The target is the tellurite resistance protein TerB from Sphingobacteriaceae, or possibly one domain of it: MIRKDFIEAEIQKLAQVLAKILGLKNDGNVDEGIDTAFEALSESFGLSREDLEQTSVEDFQSHLASKAYSPEKLNLMAQLMFETVYPFQEVAETFLILHKTAAVINLLETEHRQQSFENLARQEQINSFLNNRQYE

The starting binder is a nanobody of 119 residues: QVQLVESGGGLVQAGGSLRLSCAASGSISSANRSGWYRQAPGKQRELVATIFKGGGTLYADSVKGRFTISRDNAKNTVYLQMNSLKPEDTAVYYCRHTYFERGVFIDYWGQGTQVTVSS

The two are predicted to dock like this:
């Protein structure tokens, strides 16, 4: 059995990183916020920037299915992934990461019964961007 | 292509109740989310209630305890029971179903039904 306090400490660390990212972006340091989000995904989930920007959504979904991430970690993954591309740009990497972010939200809603207004709002932003645009 | 048809709107006095229904046409076996949104004149459309495929629900703070969302999967219909209605509930109410297919969420919207709550 995994110790509860170790899992809670890991979740708290990731939540603090996310708060730092949002503060950096609010202060106008957008690129630093984006880099911090990628670093956190690499360090805490083993998801490199190159993997996120280049592998297929299908391969990413298979990866998620092969892992036993807790719903709390998955929720932080979705938040961090969103922050790697926000504000959104019309480039292939942004579309690909947003499709992967949608897949994490879908997994939370369908397999883990994790619902939140924050993820609904992220889904609205993602859908608005994806449905009205296509990478050339 | 899925079409959504709302019904059950109308005029009601404050304190009254209405039940909205949203039936989906076509074969929709499962939606990830089914929900109700509303828009009053001059305001942005806002979420009222959502029910998820697994049965979980979310409600806007303004309607908690007064509104109940439910779903009948066999009839492809979602309901909004609206109790203790207030004039500020006056709006056009829209049904929304959201599906997840091949890595994307796909939304379908109804045309809306008017709810008017008189004081």
């Amino acid at each position: 059995m995994i110790r509860k306090d170790f899992i809670e400490a890991e979740i708290q660390k990731l939540a603090q990183v996310l708060a730092k990212i949002l503060g950096l972006k609010n202060d106008g340091n957008v690129d630093e916020g984006i880099d911090t989000a990628f670093e956190a995904l690499s360090e805490s989930f083993g998801l490199s920037r190159e993997d996120l920007e280049q592998t297929s959504v299908e391969d990413f979904q298979s990866h998620l299915a092969s892992k036993a991430y807790s719903p709390e970690k998955l929720n932080l993954m979705a938040q961090l992934m969103f922050e790697t591309v926000y504000p959104f740009q019309e480039v292939a990497e942004t579309f690909l990461i947003l499709h992967k972010t949608a897949a994490v939200i879908n997994l939370l809603e369908t397999e883990h019964r994790q619902q939140s207004f924050e993820n609904l709002a992220r889904q609205e932003q993602i859908n608005s961007f994806l449905n009205n645009r296509q990478y050339e | 292509q899925v079409q959504l048809v709302e019904s059950g709107g109308g005029l009601v006095q404050a304190g009254g109740s209405l039940r909205l229904s949203c039936a989906a046409s076509g074969s929709i076996s499962s939606a990830n989310r089914s929900g109700w949104y509303r828009q009053a004149p001059g305001k942005q459309r806002e979420l009222v209630a959502t029910i998820f495929k697994g049965g979980g629900t979310l409600y806007a703070d303004s309607v908690k305890g007064r509104f109940t969302i439910s779903r009948d999967n066999a009839k492809n219909t979602v309901y909004l029971q609206m109790n203790s209605l207030k004039p500020e509930d006056t709006a056009v109410y829209y049904c929304r179903h959201t599906y997840f297919e091949r890595g994307v969420f796909i939304d379908y919207w109804g045309q809306g039904t008017q709810v008017t709550v008189s004081s």

The site combines a helical surface, including target residues His99, Ala102, Asn106, Glu109, Phe117 and Glu124, with a loop from Arg113 to Ser116. Numbering runs sequentially along each chain, without an antibody scheme. All structures and outcomes are computed predictions, untested by experiment. Each mutant is built on and compared with the current lead, initially the starting nanobody.

The first mutant changes phenylalanine 105 to proline in CDR3, where the ring rests against target Ala102, Asn106 and Gln123. It ranks much worse, and the model cannot place it confidently. Proline removes the aromatic surface and constrains the backbone, either of which could unsettle the loop.

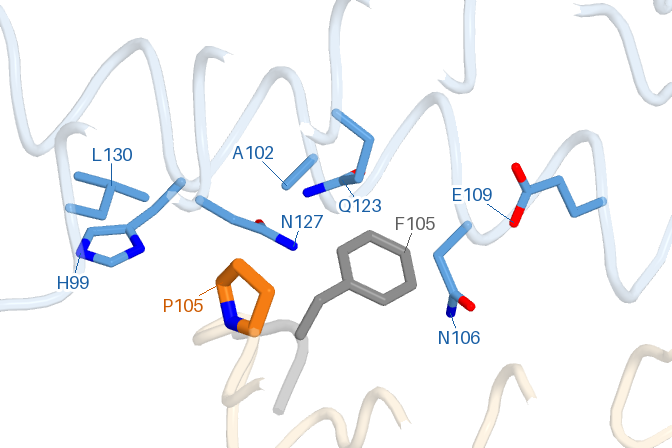
Phenylalanine 105 to proline near target Ala102, Asn106 and Gln123, with the old side chain gray, the new one orange and target residues blue. Throughout, dashed lines are the polar contacts of just the one model drawn; the text follows the consensus of the predictions, so the two can differ.

The next combines asparagine 32 to lysine in CDR1 with threonine 50 to arginine and tyrosine 59 to phenylalanine in CDR2. Asn32 hydrogen-bonds to target Asn106, Thr50 has no consistent partner, and Tyr59 grazes target Phe117. Predicted binding is sharply reduced, and no reliable arrangement emerges. Losing the hydrogen bond or accommodating two long, charged side chains might be responsible.

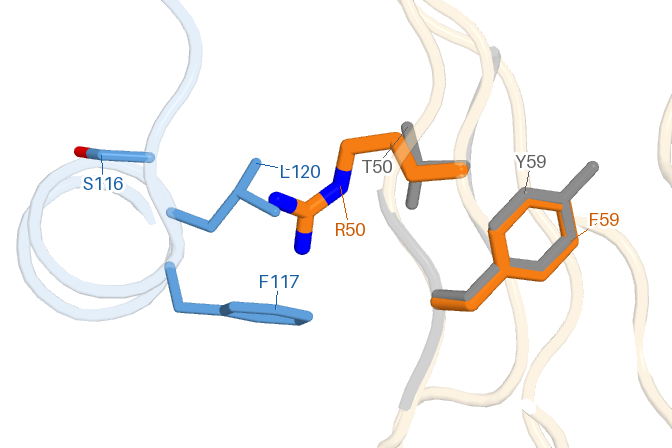
Threonine 50 to arginine and tyrosine 59 to phenylalanine, overlaid on the earlier pose beside target Ser116, Phe117 and Leu120.

Phenylalanine 100 to leucine alters a CDR3 residue lying on target Ala102, Ala103 and Asn106. This mutant is far less likely to bind, by the model, and its position is uncertain. Alanines leave a shallow helical surface, which a broad ring probably covers better than a branched side chain.

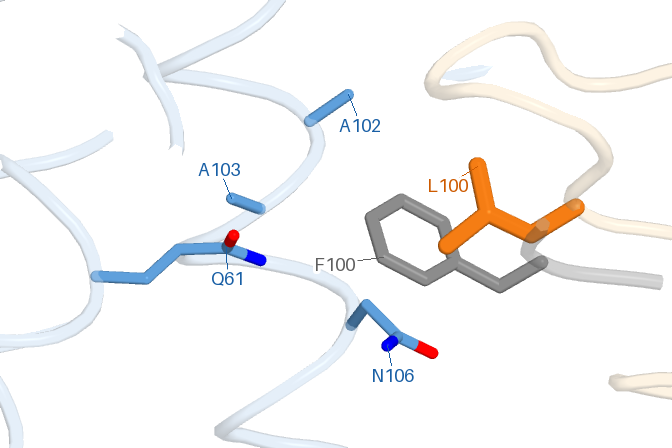
Phenylalanine 100 to leucine beside target Ala102, Ala103 and Asn106.

Leucine 58 to tryptophan and tyrosine 59 to threonine in CDR2 come with glycine 103 to asparagine in CDR3. Leu58 contacts target Gln115, Ser116, Phe117 and Leu120, Tyr59 is peripheral, and the Gly103 backbone hydrogen-bonds to target His99. The mutant ranks worse, without a dependable docking. Tryptophan may crowd the target loop, although no swap is isolated.

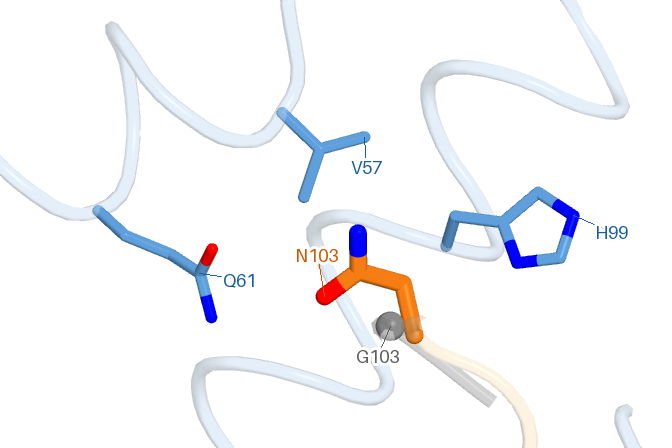
Glycine 103 to asparagine near target Val57, Gln61 and His99.

Arginine 33 to tyrosine replaces a CDR1 side chain that lies against target Glu109 and Leu120 and forms a salt bridge with the glutamate. The result is a poorer predicted binder whose placement is unresolved. Tyrosine offers bulk but no positive charge, so the missing bridge is a plausible cause.

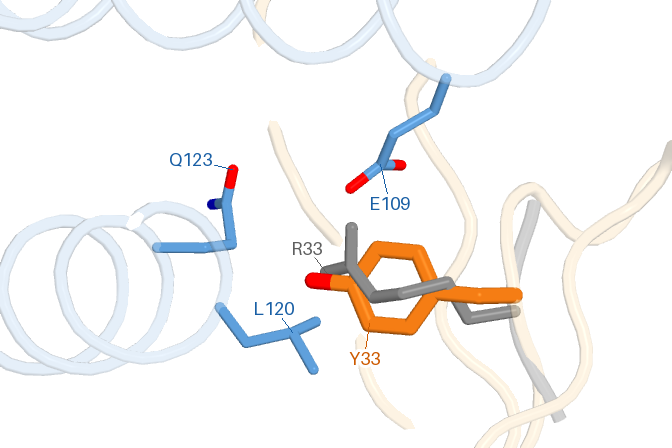
Arginine 33 to tyrosine, overlaid on the earlier pose with target Glu109, Leu120 and Gln123.

Another mutant joins arginine 33 to lysine with two CDR3 swaps, arginine 96 to asparagine and aspartate 107 to threonine. The arginines pair with target Glu109 and Glu124 respectively, while Asp107 only brushes target Asn127. It is expected to be a much weaker binder, and the complex is poorly defined. Lysine keeps the charge at 33, but asparagine cannot keep the bridge at 96. Disturbing both pairs may be costly.

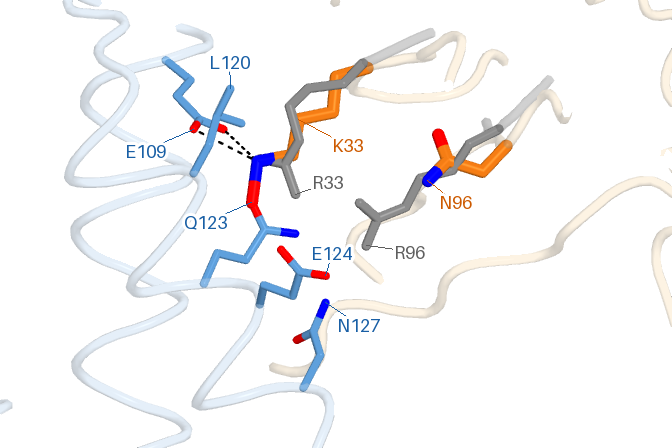
Arginine 33 to lysine and arginine 96 to asparagine near target Glu109, Glu124 and Asn127.

Arginine 33 to tyrosine returns, again removing the partner of target Glu109, alongside glycine 54 to asparagine in CDR2 and valine 104 to leucine in CDR3. Gly54 and Val104 skim target Arg113 and His99 respectively. Predicted binding is reduced, with no trustworthy contacts to inspect. This resembles the tyrosine swap alone, so the additions offer no evident rescue.

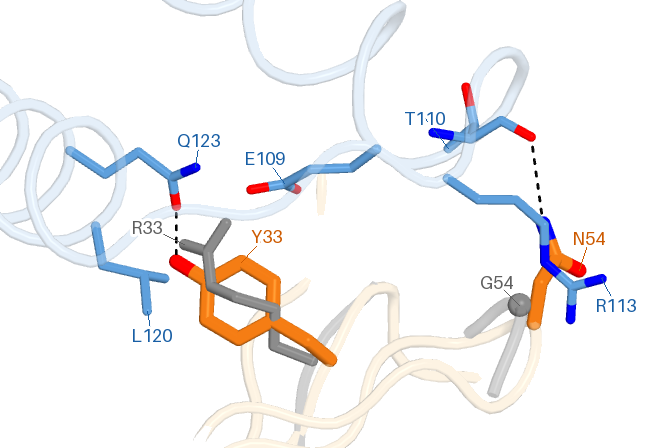
Arginine 33 to tyrosine and glycine 54 to asparagine near target Glu109, Thr110 and Arg113.

Within CDR2, phenylalanine 52 to serine accompanies leucine 58 to histidine and tyrosine 59 to leucine. Phe52 presses on target Glu109 and Gln115, Leu58 covers the stretch around target Phe117, and Tyr59 lies at its edge. The mutant ranks far worse and finds no convincing position. Making two hydrophobic contact residues polar probably strips away useful packing, though their shares are unknown.

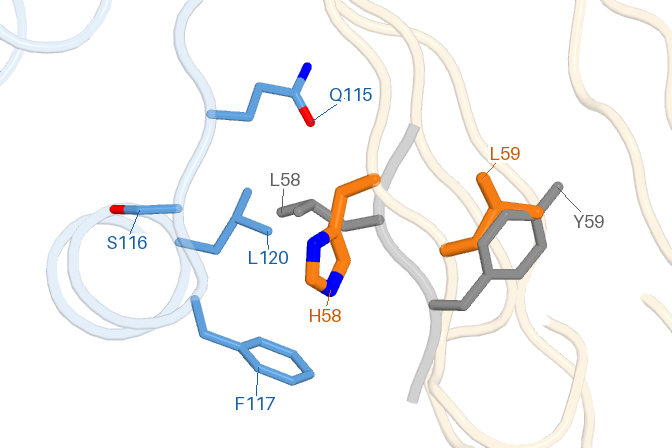
Leucine 58 to histidine and tyrosine 59 to leucine beside target Gln115, Ser116, Phe117 and Leu120.

Glycine 54 to leucine, phenylalanine 100 to leucine and glycine 103 to tyrosine are tried together. The old residues respectively graze target Arg113, cover the target's alanine pair, and bond through the backbone to target His99. By the model, binding is much less likely, and the orientation is uncertain. Leucine at 100 was very damaging alone and could explain this, leaving the glycine swaps unjudged.

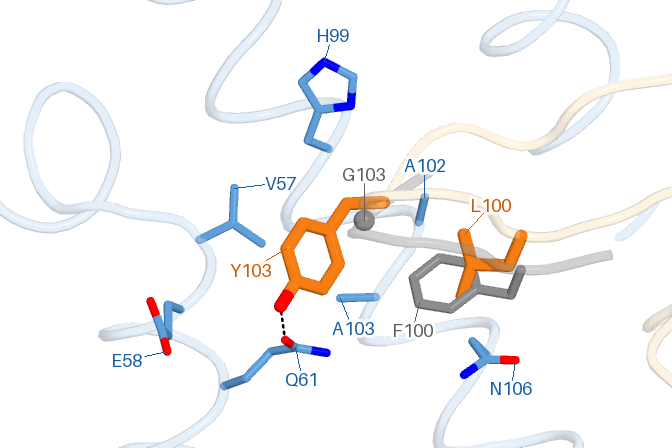
Glycine 103 to tyrosine and phenylalanine 100 to leucine near target Gln61, His99, Ala102 and Ala103.

Leucine 58 to threonine is combined with valine 104 to isoleucine and phenylalanine 105 to tyrosine. Leu58 sits against target Phe117 and its neighbours, Val104 hardly reaches target His99, and Phe105 meets target Ala102, Asn106 and Gln123. This is a far poorer predicted binder, with no settled geometry. Threonine may supply too little nonpolar surface, or the tyrosine hydroxyl may fit badly.

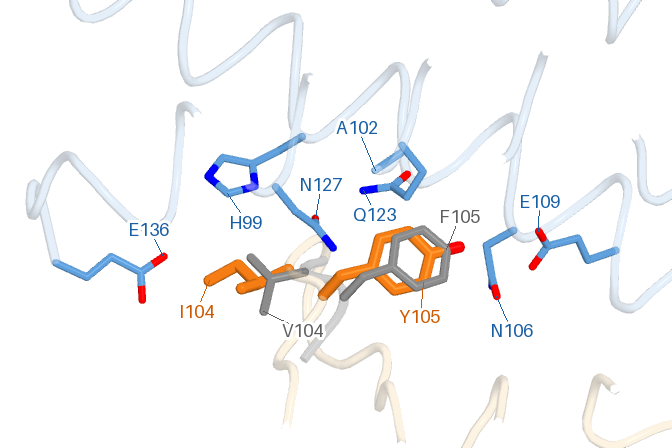
Valine 104 to isoleucine and phenylalanine 105 to tyrosine near target His99, Ala102, Asn106 and Gln123.

Phenylalanine 52 to leucine changes only the CDR2 ring that contacts target Glu109 and Gln115. Predicted binding is greatly improved, and the mutant becomes the current lead. Leu52 keeps those partners and adds target Arg113. Binder Thr50 and the backbone of binder Gly56 gain hydrogen bonds to target Gln115, while Leu58 loses touch with target Leu120. A smaller side chain that remains hydrophobic, unlike the earlier serine, seems to let CDR2 settle against the target loop.

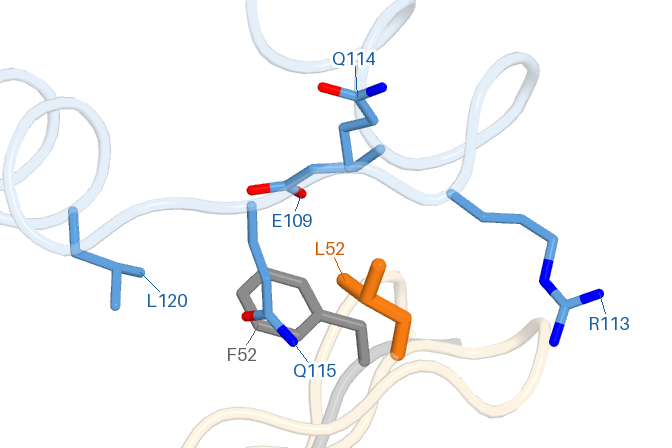
Phenylalanine 52 to leucine among target Glu109, Arg113, Gln114 and Gln115.

With Leu52 carried forward, the next swap is phenylalanine 105 to histidine. In the current lead, Phe105 contacts target Ala102, Ile105, Asn106 and Gln123, and its backbone hydrogen-bonds to target Asn127. The mutant ranks worse. His105 still meets Ala102 and Gln123, and hydrogen-bonds to the latter, but loses Ile105, Asn106 and the backbone bond. Binder Asp107 gains a bond to target Asn127. These polar gains apparently cannot replace the packing of the larger, nonpolar ring.

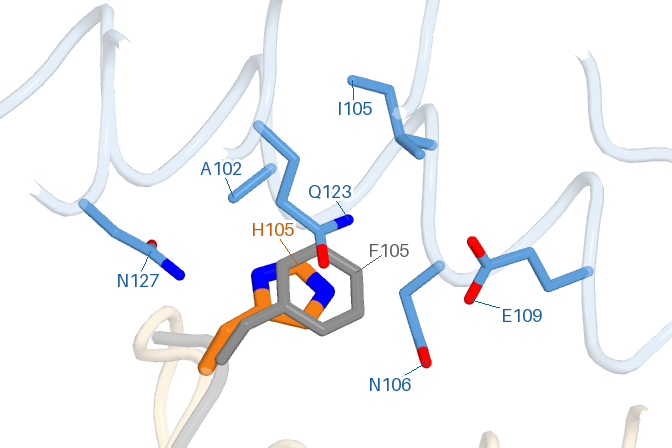
Phenylalanine 105 to histidine near target Ala102, Ile105, Asn106 and Gln123.

Arginine 33 to isoleucine replaces a residue that now hydrogen-bonds to target Gln123, besides bridging to Glu109 and lying against Leu120. A much weaker binder is expected. Ile33 retains only packing against Glu109, although binder Val104 now rests on target His99 and binder Asp107 bonds to target Asn127. Taken with the tyrosine and lysine mutants, this suggests that the site suits arginine's combination of reach, charge and hydrogen bonding.

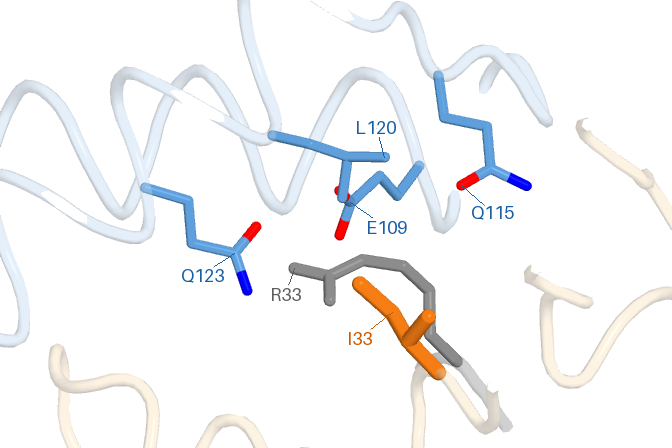
Arginine 33 to isoleucine beside target Glu109, Leu120 and Gln123.

Glycine 56 to asparagine in CDR2 is joined by tyrosine 59 to phenylalanine and glycine 103 to tyrosine. The glycines bond through their backbones to target Gln115 and His99 respectively, and Tyr59 grazes target Phe117. The mutant ranks better and becomes the current lead, carrying all three swaps. Both backbone bonds survive, Asn56 adds packing on target Arg113, and Tyr103 spreads across target Val57, Glu58, Gln61 and His99. Phe59 stays marginal, and binder Thr50 loses its bond to Gln115. The added surface probably helps, though neither glycine swap is isolated. Tyr103 also appeared in a far poorer mutant, where losing Phe100 may have masked any benefit.

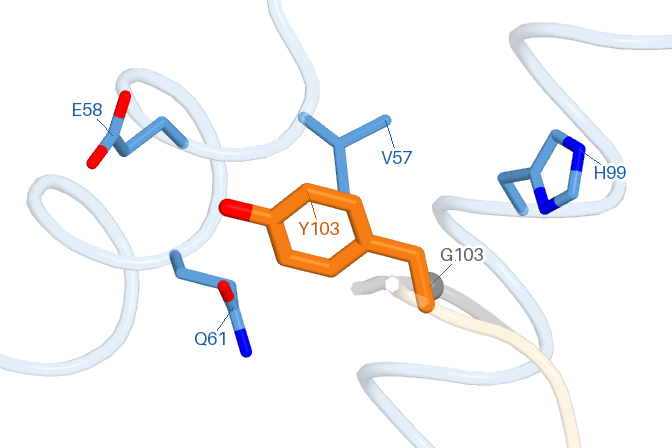
Glycine 103 to tyrosine against target Val57, Glu58, Gln61 and His99.

Phenylalanine 59 to tyrosine restores the hydroxyl on a ring that scarcely reaches target Phe117. Predicted binding is essentially unchanged, and the current lead keeps Phe59. Tyr59 is equally peripheral, although binder Asn56 gains a hydrogen bond to the backbone of target Arg113. The preceding improvement therefore probably comes from position 56, position 103 or both.

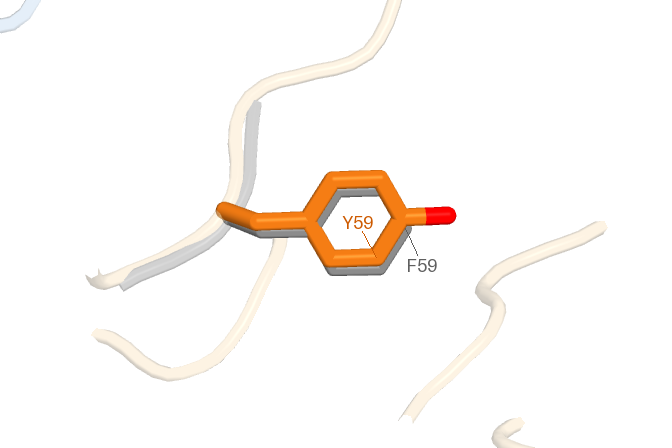
Phenylalanine 59 to tyrosine, with no target residue near enough to be drawn.

The best design overall carries Leu52, Asn56, Phe59 and Tyr103, ranks far better than the start and has a confidently predicted interface: QVQLVESGGGLVQAGGSLRLSCAASGSISSANRSGWYRQAPGKQRELVATILKGGNTLFADSVKGRFTISRDNAKNTVYLQMNSLKPEDTAVYYCRHTYFERYVFIDYWGQGTQVTVSS

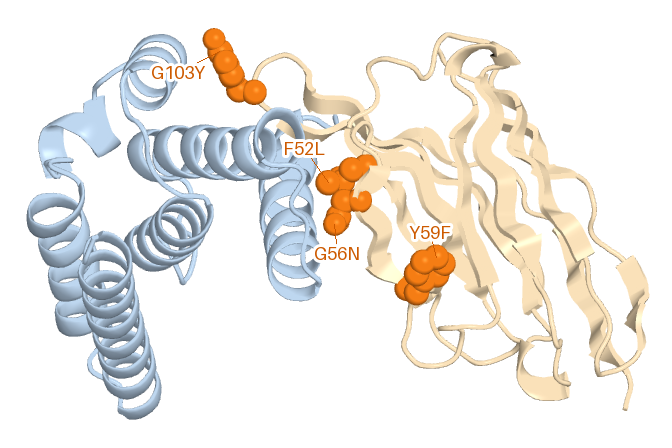
The final complex, with the target pale blue, the binder pale orange and side chains that differ from the start as orange spheres.

On the target's helices, the predictions favor phenylalanine at binder positions 100 and 105, covering the surface around target Ala102 and Asn106, and arginine at binder position 33, paired with target Glu109. Binder Arg96 bridges to target Glu124, Asn32 bonds to target Asn106, and framework Leu47 rests on target Phe117, though none is tested alone. Binder Asp107 sits near the like-charged Glu124, at unknown cost.

Along the target loop, the predictions favor compact hydrophobic side chains: clearly leucine at binder position 52, and tentatively leucine at 58, which is only ever changed alongside other residues. Asn56 and Tyr103 are favored together, extending the interface while keeping their backbone hydrogen bonds, and position 59 accepts phenylalanine or tyrosine. The swaps to avoid, by the model, are those that remove the charge at 33 or trade the phenylalanines at 100 and 105 for smaller or more polar residues.